Researcher: The target is a DUF5666 domain-containing protein: MKIKTLGLAILLAAGFLASSATADQPKSYRITIGAVSKVGQAELQPGEYRLVVDEPKVRFIEQKSGKSVELDAKVESGDRKFDSTEIRSAQVDGASQIREIRIGGTKTRIAFD

The starting binder is a nanobody, numbered sequentially along its chain: QVQLQESGGGLVQAGGSLRLSCAASGTIVSTNDMGWYRQAPGKEREFVATIFSRGFTHYADSVKGRFTISRDNAKNTVYLQMNSLKPEDTAVYYCAVQPPGGPPRSPGDNYWGQGTQVTVSS

Modelled complex:
Amino acid sequence: MKIKTLGLAILLAAGFLASSATADQPKSYRITIGAVSKVGQAELQPGEYRLVVDEPKVRFIEQKSGKSVELDAKVESGDRKFDSTEIRSAQVDGASQIREIRIGGTKTRIAFD
Amino acid sequence: QVQLQESGGGLVQAGGSLRLSCAASGTIVSTNDMGWYRQAPGKEREFVATIFSRGFTHYADSVKGRFTISRDNAKNTVYLQMNSLKPEDTAVYYCAVQPPGGPPRSPGDNYWGQGTQVTVSS
């Protein structure tokens, strides 16, 4: 007689593992910084970033190095979903200063002073 | 004073699992960003995983899906569960803390433990 089916039924009790979550995970988005850019007082090197929105803070995490910067930002909901993710910058003293990020496929807009 | 003590390293066959622990002094685990880094012979120290003070996590691409960082704030301890281990994971693993607040910080600003050796044989 094979007992393998009985062992599988015991594994269904693994529902206790779902209790390991200790906090809600904030929303995050993949963005690409194409050139050296400033956000607030921080400088971001070109690369792939995970943008974590944890109001009133946002965090830019450089994907490969894990280096990150955290700053205050205003998270706003627009009228309509954005078609694509956009990083909107201004030139300030010869440097690109990020002012706003629009998240494609969402109504989410993140503003920096 | 920050003090970090790693444990749980050892020799394991490829495909195996290990769980690293980092016991920290005081109450720093709940109020700081905590991370794991590793250094293989002849290579620079590289990022593995971070658990941020609010509790969300970030992983290097090379370990995502195989490694899980977690913490127990009551025990002031951070863990790294390492599954599906590969020979390329062989390294000294370091626990690190980055104090919150202030300007952006480089990895050189972290406080480090002494490290624990992980060796994955083929």

Modeller: All structures and binding outcomes here are computed predictions, and none has been measured.

Researcher: The first trial changes binder phenylalanine 52 to tyrosine and phenylalanine 56 to tyrosine. What happens?

Modeller: The variant is predicted to bind better and becomes the working design. Both rings keep their target partners: Arg59 and Ile61 for position 52, and Pro26, Val52 and Arg59 for 56. Tyr52 adds a hydrogen bond to the target's Gly66 backbone, while Tyr56 hydrogen-bonds to target Arg59 and reaches Asp54. The pose shifts, and binder Tyr59 and Asp61 lose their bonds to target Gln63. The hydroxyls probably help by adding polar contacts without sacrificing packing, though neither is tested alone.

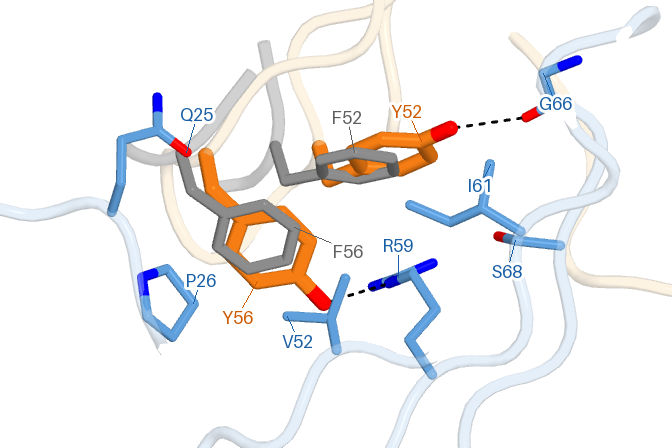
Phenylalanines 52 and 56 to tyrosine, with old side chains gray, new ones orange, and target residues including Arg59 and Gly66 blue. Throughout, dashed lines are the polar contacts of just the one model drawn; a bond that most other predictions lack is treated as absent in the text.

Researcher: What about tyrosine 52 to tryptophan with glycine 101 to proline?

Modeller: That is a large predicted loss, with no reliable placement on the target. Tryptophan may be too bulky for Tyr52's spot against target Arg59 and Ile61. Binder Gly101 makes a backbone hydrogen bond with target Ser68, which proline, rigid and lacking an amide hydrogen, could disrupt.

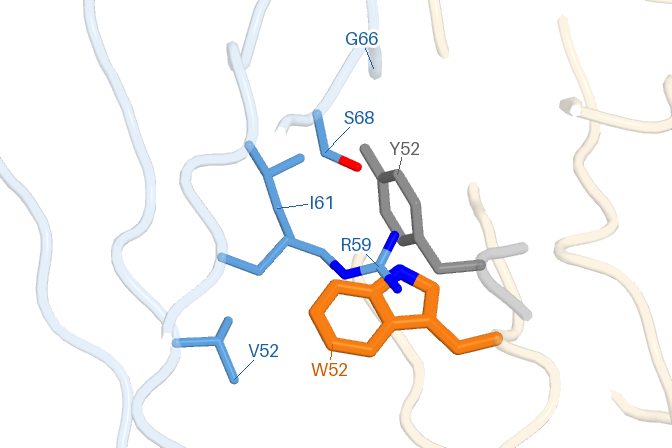
Tyrosine 52 to tryptophan, beside target Arg59, Ile61 and Gly66.

Researcher: And tyrosine 52 to phenylalanine, arginine 54 to tyrosine and threonine 57 to alanine?

Modeller: Together they are expected to hurt badly, and the pose becomes uncertain. In the working design, binder Arg54 forms salt bridges with target Asp54 and Glu70, which neutral tyrosine cannot do. Phenylalanine also gives up the bond to target Gly66. Binder Thr57 holds target Arg50 through its backbone, so alanine's effect is less clear.

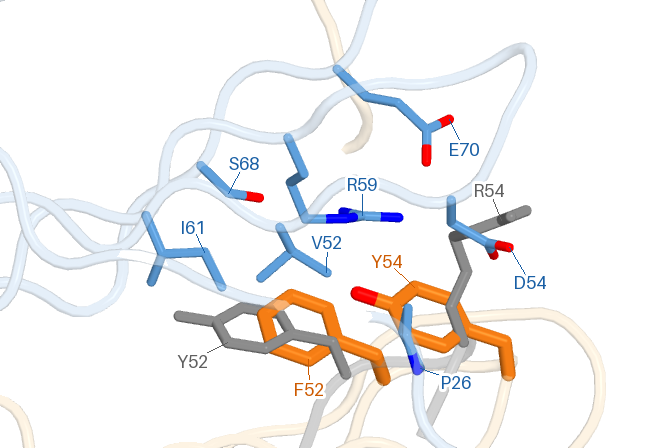
Arginine 54 to tyrosine and tyrosine 52 to phenylalanine, near target Asp54, Arg59 and Glu70.

Researcher: How do arginine 54 to histidine and proline 103 to glutamate fare?

Modeller: This variant is predicted to bind far worse and has no dependable pose. Histidine is shorter than arginine and mostly neutral, so it probably cannot bridge the target's acidic pair. Binder Pro103 has no lasting contact, but replacing it could alter the CDR3 loop.

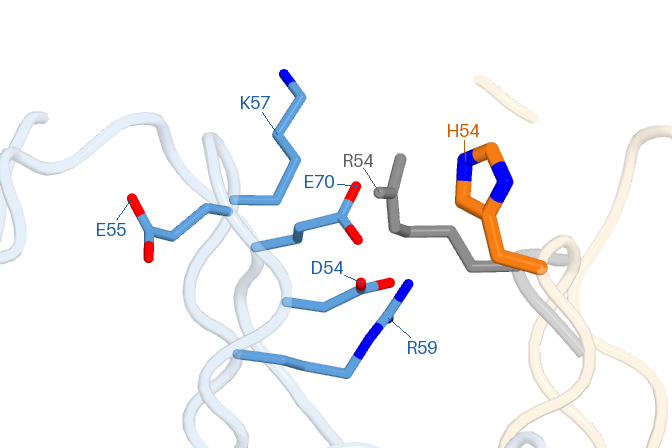
Arginine 54 to histidine, overlaid on the earlier pose near target Asp54 and Glu70.

Researcher: Next come serine 53 to aspartate, threonine 57 to proline and glycine 102 to glutamine.

Modeller: The predicted loss is large, leaving no trustworthy structure. Binder Ser53 only grazes target Arg59, and Gly102 brushes target Ser68 and Val69, so those contacts explain little. Proline might distort the backbone that bonds to target Arg50.

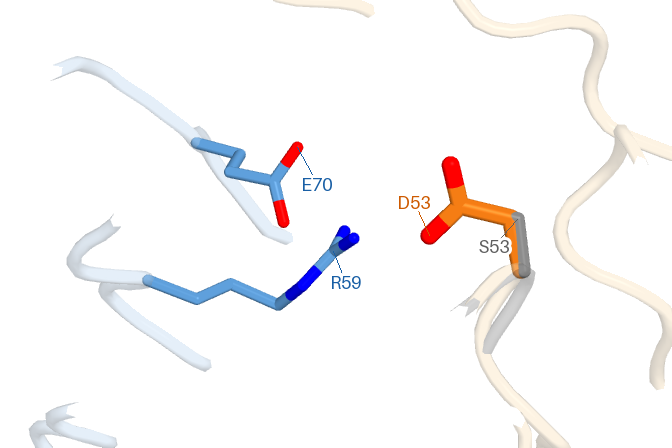
Serine 53 to aspartate, overlaid on the earlier pose near target Arg59 and Glu70.

Researcher: What follows from tyrosine 56 to arginine and histidine 58 to tyrosine?

Modeller: Binding is predicted to be much worse, and the new contacts cannot be assigned. Binder Tyr56 lies against target Arg59, where another arginine could bring repulsion. Binder His58 rests on target Arg50, Ile61 and Gln63, but this trial cannot separate its replacement's effect.

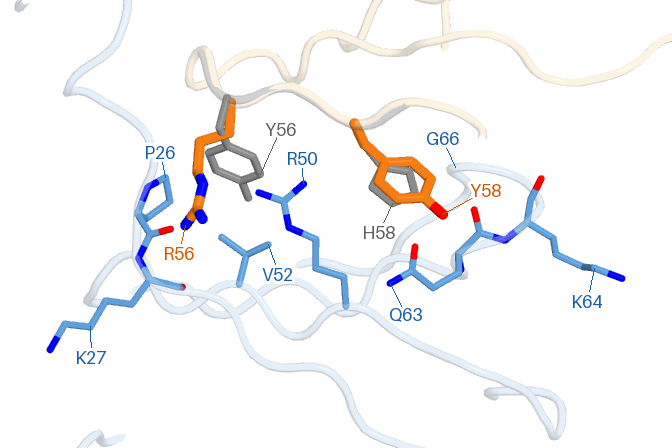
Tyrosine 56 to arginine and histidine 58 to tyrosine, overlaid on the earlier pose near target Pro26, Arg50 and Gln63.

Researcher: How about tyrosine 52 to proline with glycine 102 to alanine?

Modeller: They are expected to hurt greatly, and no convincing pose emerges. Proline offers neither the ring that covers target Arg59 and Ile61 nor the hydroxyl that reaches Gly66. Alanine may also restrict the binder's loop near target Ser68.

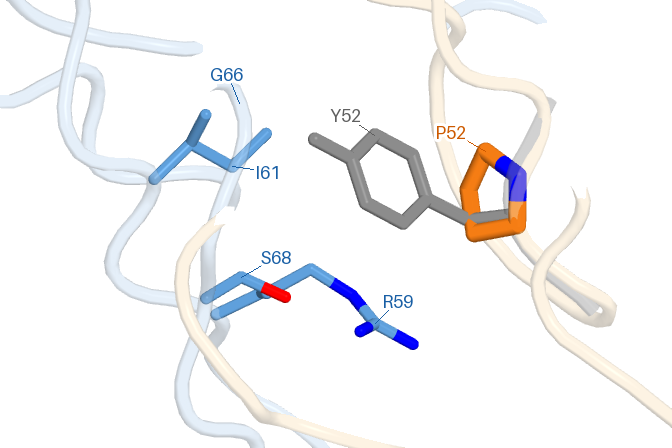
Tyrosine 52 to proline, overlaid on the earlier pose near target Arg59, Ile61 and Gly66.

Researcher: And tyrosine 52 to valine with tyrosine 56 to phenylalanine?

Modeller: That pair is predicted to bind worse. Of their target partners, Val52 keeps only Arg59 and Phe56 only Pro26, and the tyrosines' hydrogen bonds disappear. Hydrophobic character alone seems insufficient here.

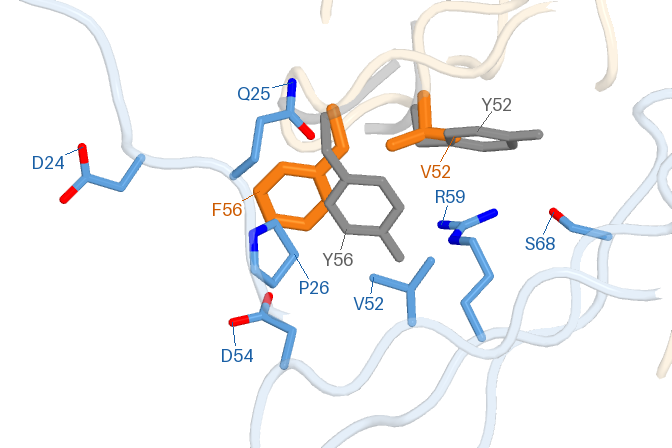
Tyrosine 52 to valine and tyrosine 56 to phenylalanine, near target Pro26, Val52 and Arg59.

Researcher: What do arginine 54 to glycine and threonine 57 to asparagine do?

Modeller: They bring a large predicted loss and an unresolved pose. Glycine has no side chain to pair with target Asp54 and Glu70 or lie along Lys57. That is a plausible cause, although asparagine could also disturb the backbone bond to target Arg50.

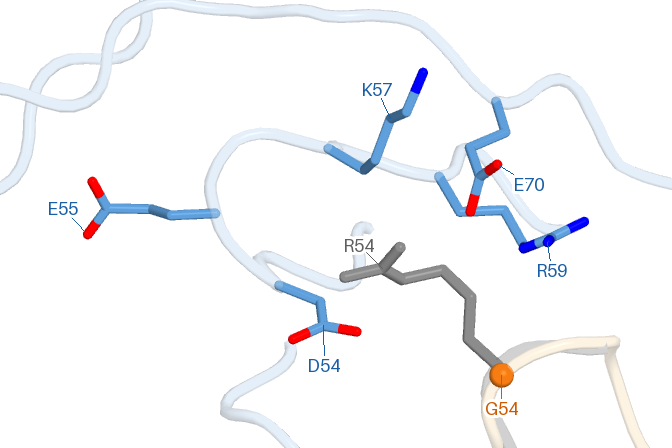
Arginine 54 to glycine, overlaid on the earlier pose near target Asp54, Lys57 and Glu70.

Researcher: The next trial changes tyrosine 56 to serine and histidine 58 to leucine.

Modeller: It is predicted to bind far worse, without a credible pose. Serine is probably too small to span target Pro26, Val52 and Arg59, and leucine cannot reproduce histidine's hydrogen bonds to target Arg50 and the Gln63 backbone.

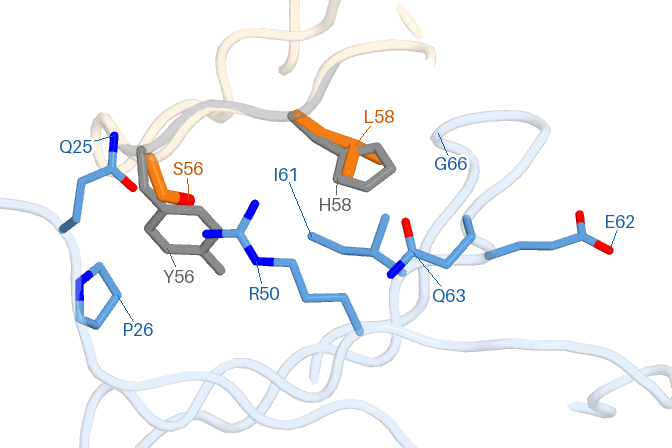
Tyrosine 56 to serine and histidine 58 to leucine, overlaid on the earlier pose near target Pro26, Arg50 and Ile61.

Researcher: What of tyrosine 56 to phenylalanine and histidine 58 to aspartate?

Modeller: A large loss is predicted, and the binder's placement is uncertain. Phenylalanine lacks the hydroxyl for target Arg59. Aspartate might seem a match for target Arg50, but probably sacrifices the ring's packing against Ile61 and Gln63.

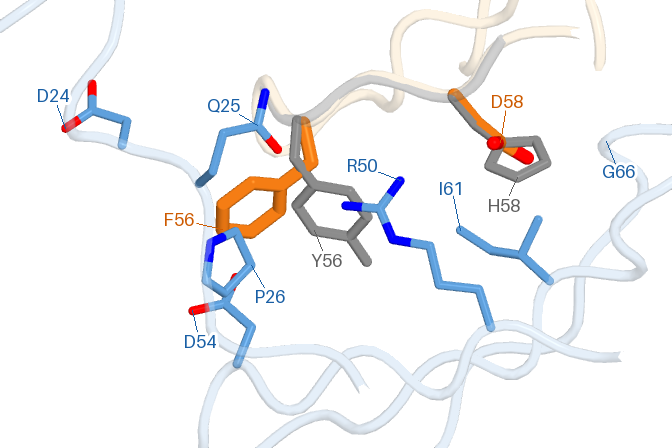
Tyrosine 56 to phenylalanine and histidine 58 to aspartate, overlaid on the earlier pose near target Pro26, Arg50 and Ile61.

Researcher: And tyrosine 52 to arginine with tyrosine 56 to aspartate?

Modeller: These are expected to hurt severely, with no reliable complex to inspect. Both rings around target Arg59 are gone, and charged groups probably suit the neighbouring target Val52 and Ile61 poorly.

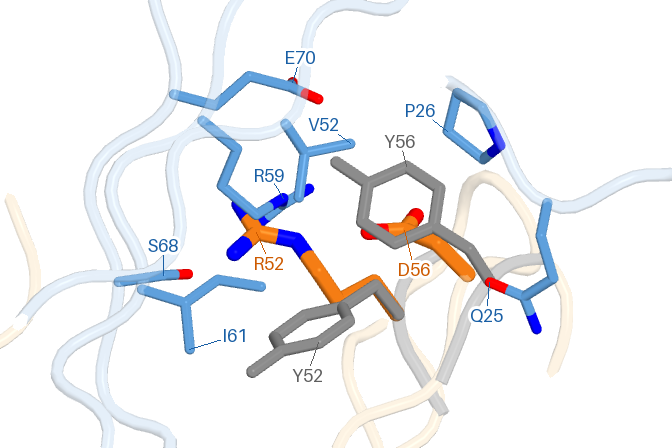
Tyrosine 52 to arginine and tyrosine 56 to aspartate, overlaid on the earlier pose near target Val52, Arg59 and Ile61.

Researcher: How do tyrosine 56 to histidine and glycine 101 to histidine compare?

Modeller: The result is predicted to bind worse than the working design. The smaller ring at 56 retains only target Val52 and loses the bond to Arg59. Binder His101 gives up the backbone bond with target Ser68 and merely skims Arg59 and Glu70. Either loss could matter.

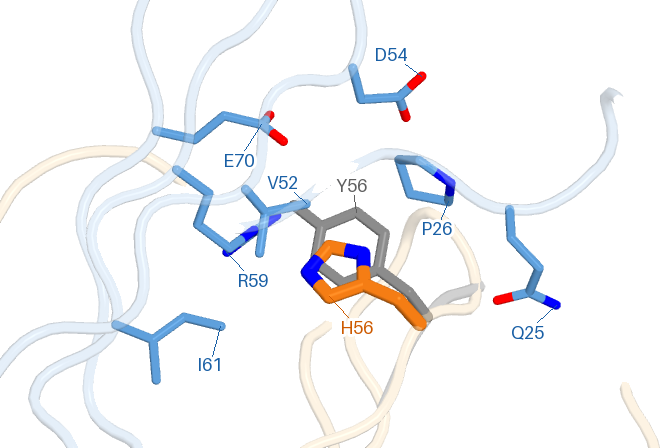
Tyrosine 56 to histidine, beside target Pro26, Val52 and Arg59.

Researcher: What about proline 104 to valine and asparagine 110 to aspartate?

Modeller: This is a predicted gain, and both replacements join the working design. Neither position touches the target consistently before or after, so the contacts do not explain it.

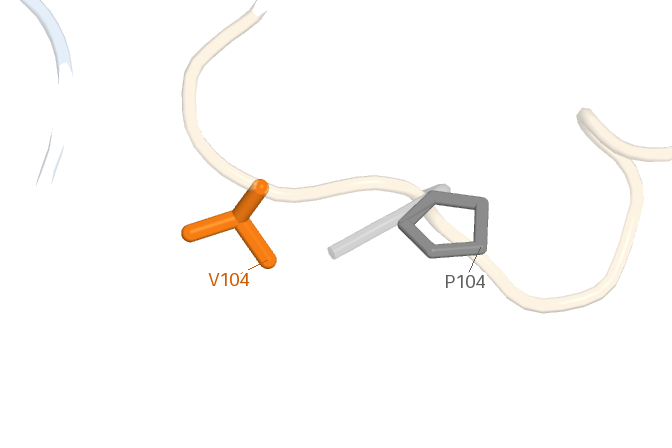
Proline 104 to valine, with the old binder overlaid on the new pose and no target residue close enough to draw.

Researcher: Then histidine 58 to tyrosine, proline 103 to serine and glycine 108 to serine?

Modeller: They are expected to help, and all three are carried forward. Tyr58 still lies against target Arg50, Ile61 and Gln63, though the bond to Gln63's backbone goes, as does binder Thr57's bond to Arg50. Ser103 just brushes target Glu43, and Ser108 makes no lasting contact. Meanwhile, binder Asp110 gains a salt bridge with target Lys67. That bridge or the larger ring may contribute, but no replacement can be credited alone.

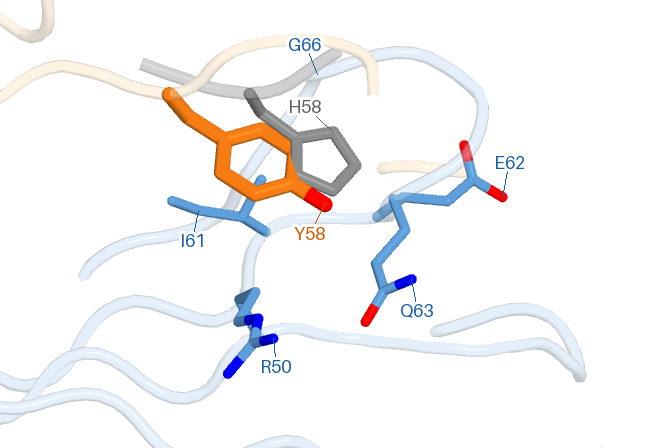
Histidine 58 to tyrosine, beside target Arg50, Ile61 and Gln63.

Researcher: What happens with tyrosine 52 to phenylalanine and tyrosine 56 to proline?

Modeller: The variant is predicted to bind far worse. The pose shifts, Phe52 trades target Ile61 for Val52, and Pro56 reaches only target Pro26. Losing the hydrogen bonds to target Gly66 and Arg59, along with much of the packing at 56, probably accounts for it.

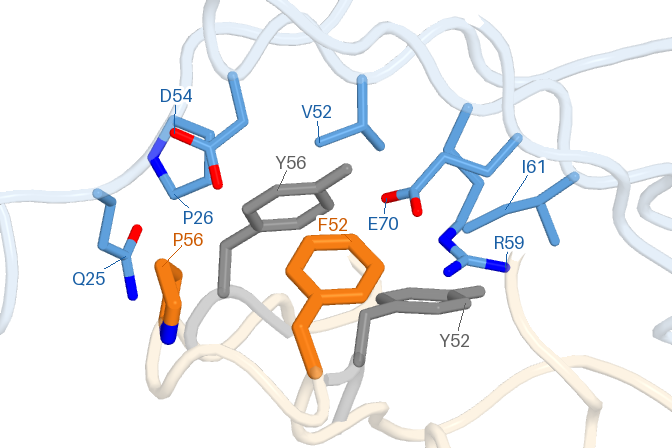
Tyrosine 52 to phenylalanine and tyrosine 56 to proline, near target Pro26, Val52 and Arg59.

Researcher: And tyrosine 56 to histidine with aspartate 110 to isoleucine?

Modeller: That gives a large predicted loss. His56 keeps target Pro26, Val52 and Asp54, even hydrogen-bonding to Asp54, but lets go of Arg59. Ile110 touches target Lys67 without pairing with its charge. Both basic residues thus lose a polar partner, which may explain the drop.

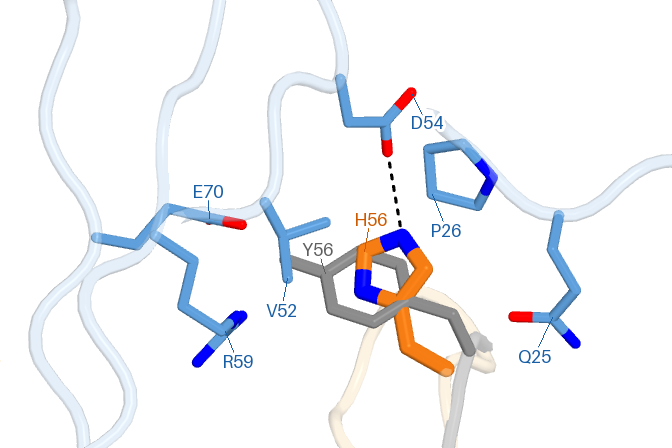
Tyrosine 56 to histidine, beside target Val52, Asp54 and Arg59.

Researcher: How do tyrosine 56 to methionine and serine 106 to aspartate fare?

Modeller: They are expected to hurt substantially. Met56 settles against hydrophobic target Val52 and Ile61, abandoning Pro26, Asp54 and Arg59, while Asp106 hardly reaches target Lys67. Binder Arg54 ends up near the like-charged target Arg59, and binder Thr57 loses its bonds to target Gln25. A flexible chain seems a poor substitute for the ring and hydroxyl.

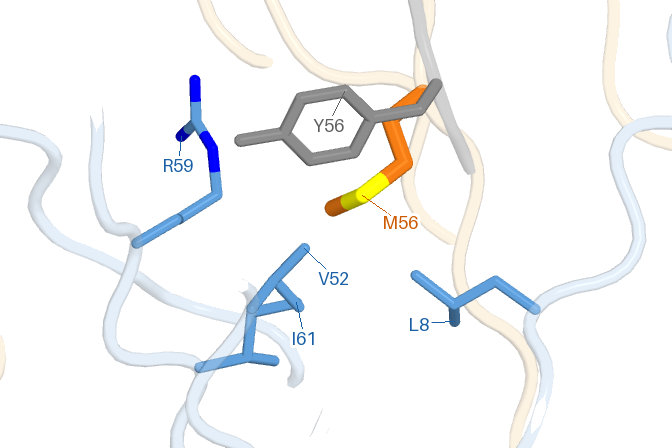
Tyrosine 56 to methionine, with the old binder overlaid on the new pose near target Val52, Arg59 and Ile61.

Researcher: Which design is best overall?

Modeller: It is the working design carrying Tyr52, Tyr56, Tyr58, Ser103, Val104, Ser108 and Asp110. Its interface is confidently modelled, and it is predicted to bind far better than the start: QVQLQESGGGLVQAGGSLRLSCAASGTIVSTNDMGWYRQAPGKEREFVATIYSRGYTYYADSVKGRFTISRDNAKNTVYLQMNSLKPEDTAVYYCAVQPPGGSVRSPSDDYWGQGTQVTVSS

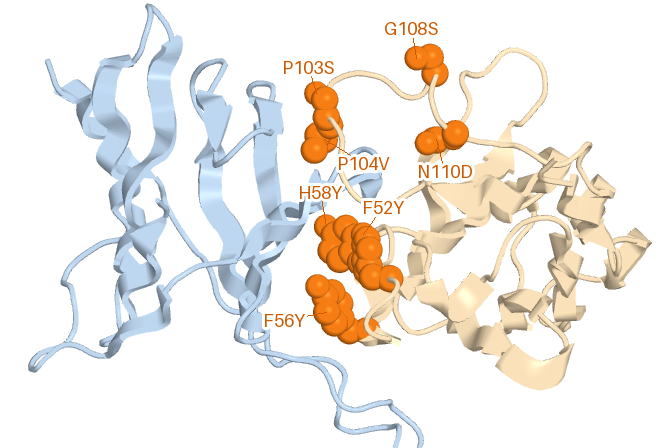
The final complex, with the target pale blue, the binder pale orange and side chains that differ from the start as orange spheres.

Researcher: So what does this target want from a binder?

Modeller: The predictions favor an interface centred on CDR2. Tyrosines at binder positions 52 and 56 pack around target Arg59 and its hydrophobic neighbours while hydrogen-bonding to Gly66 and Arg59. Arginine at 54 pairs with target Asp54 and Glu70, and a ring at 58, tyrosine or histidine, covers target Arg50, Ile61 and Gln63. Around these, binder Asp33 and Asp110 pair with target Arg59 and Lys67 respectively, and framework Tyr37 and Phe47 meet the target around Ser65.

The predictions disfavor replacing either central tyrosine, removing the positive charge at 54, or replacing binder Gly101. Every such variant is predicted to bind worse, although each carries several replacements, so the individual preferences remain inferences.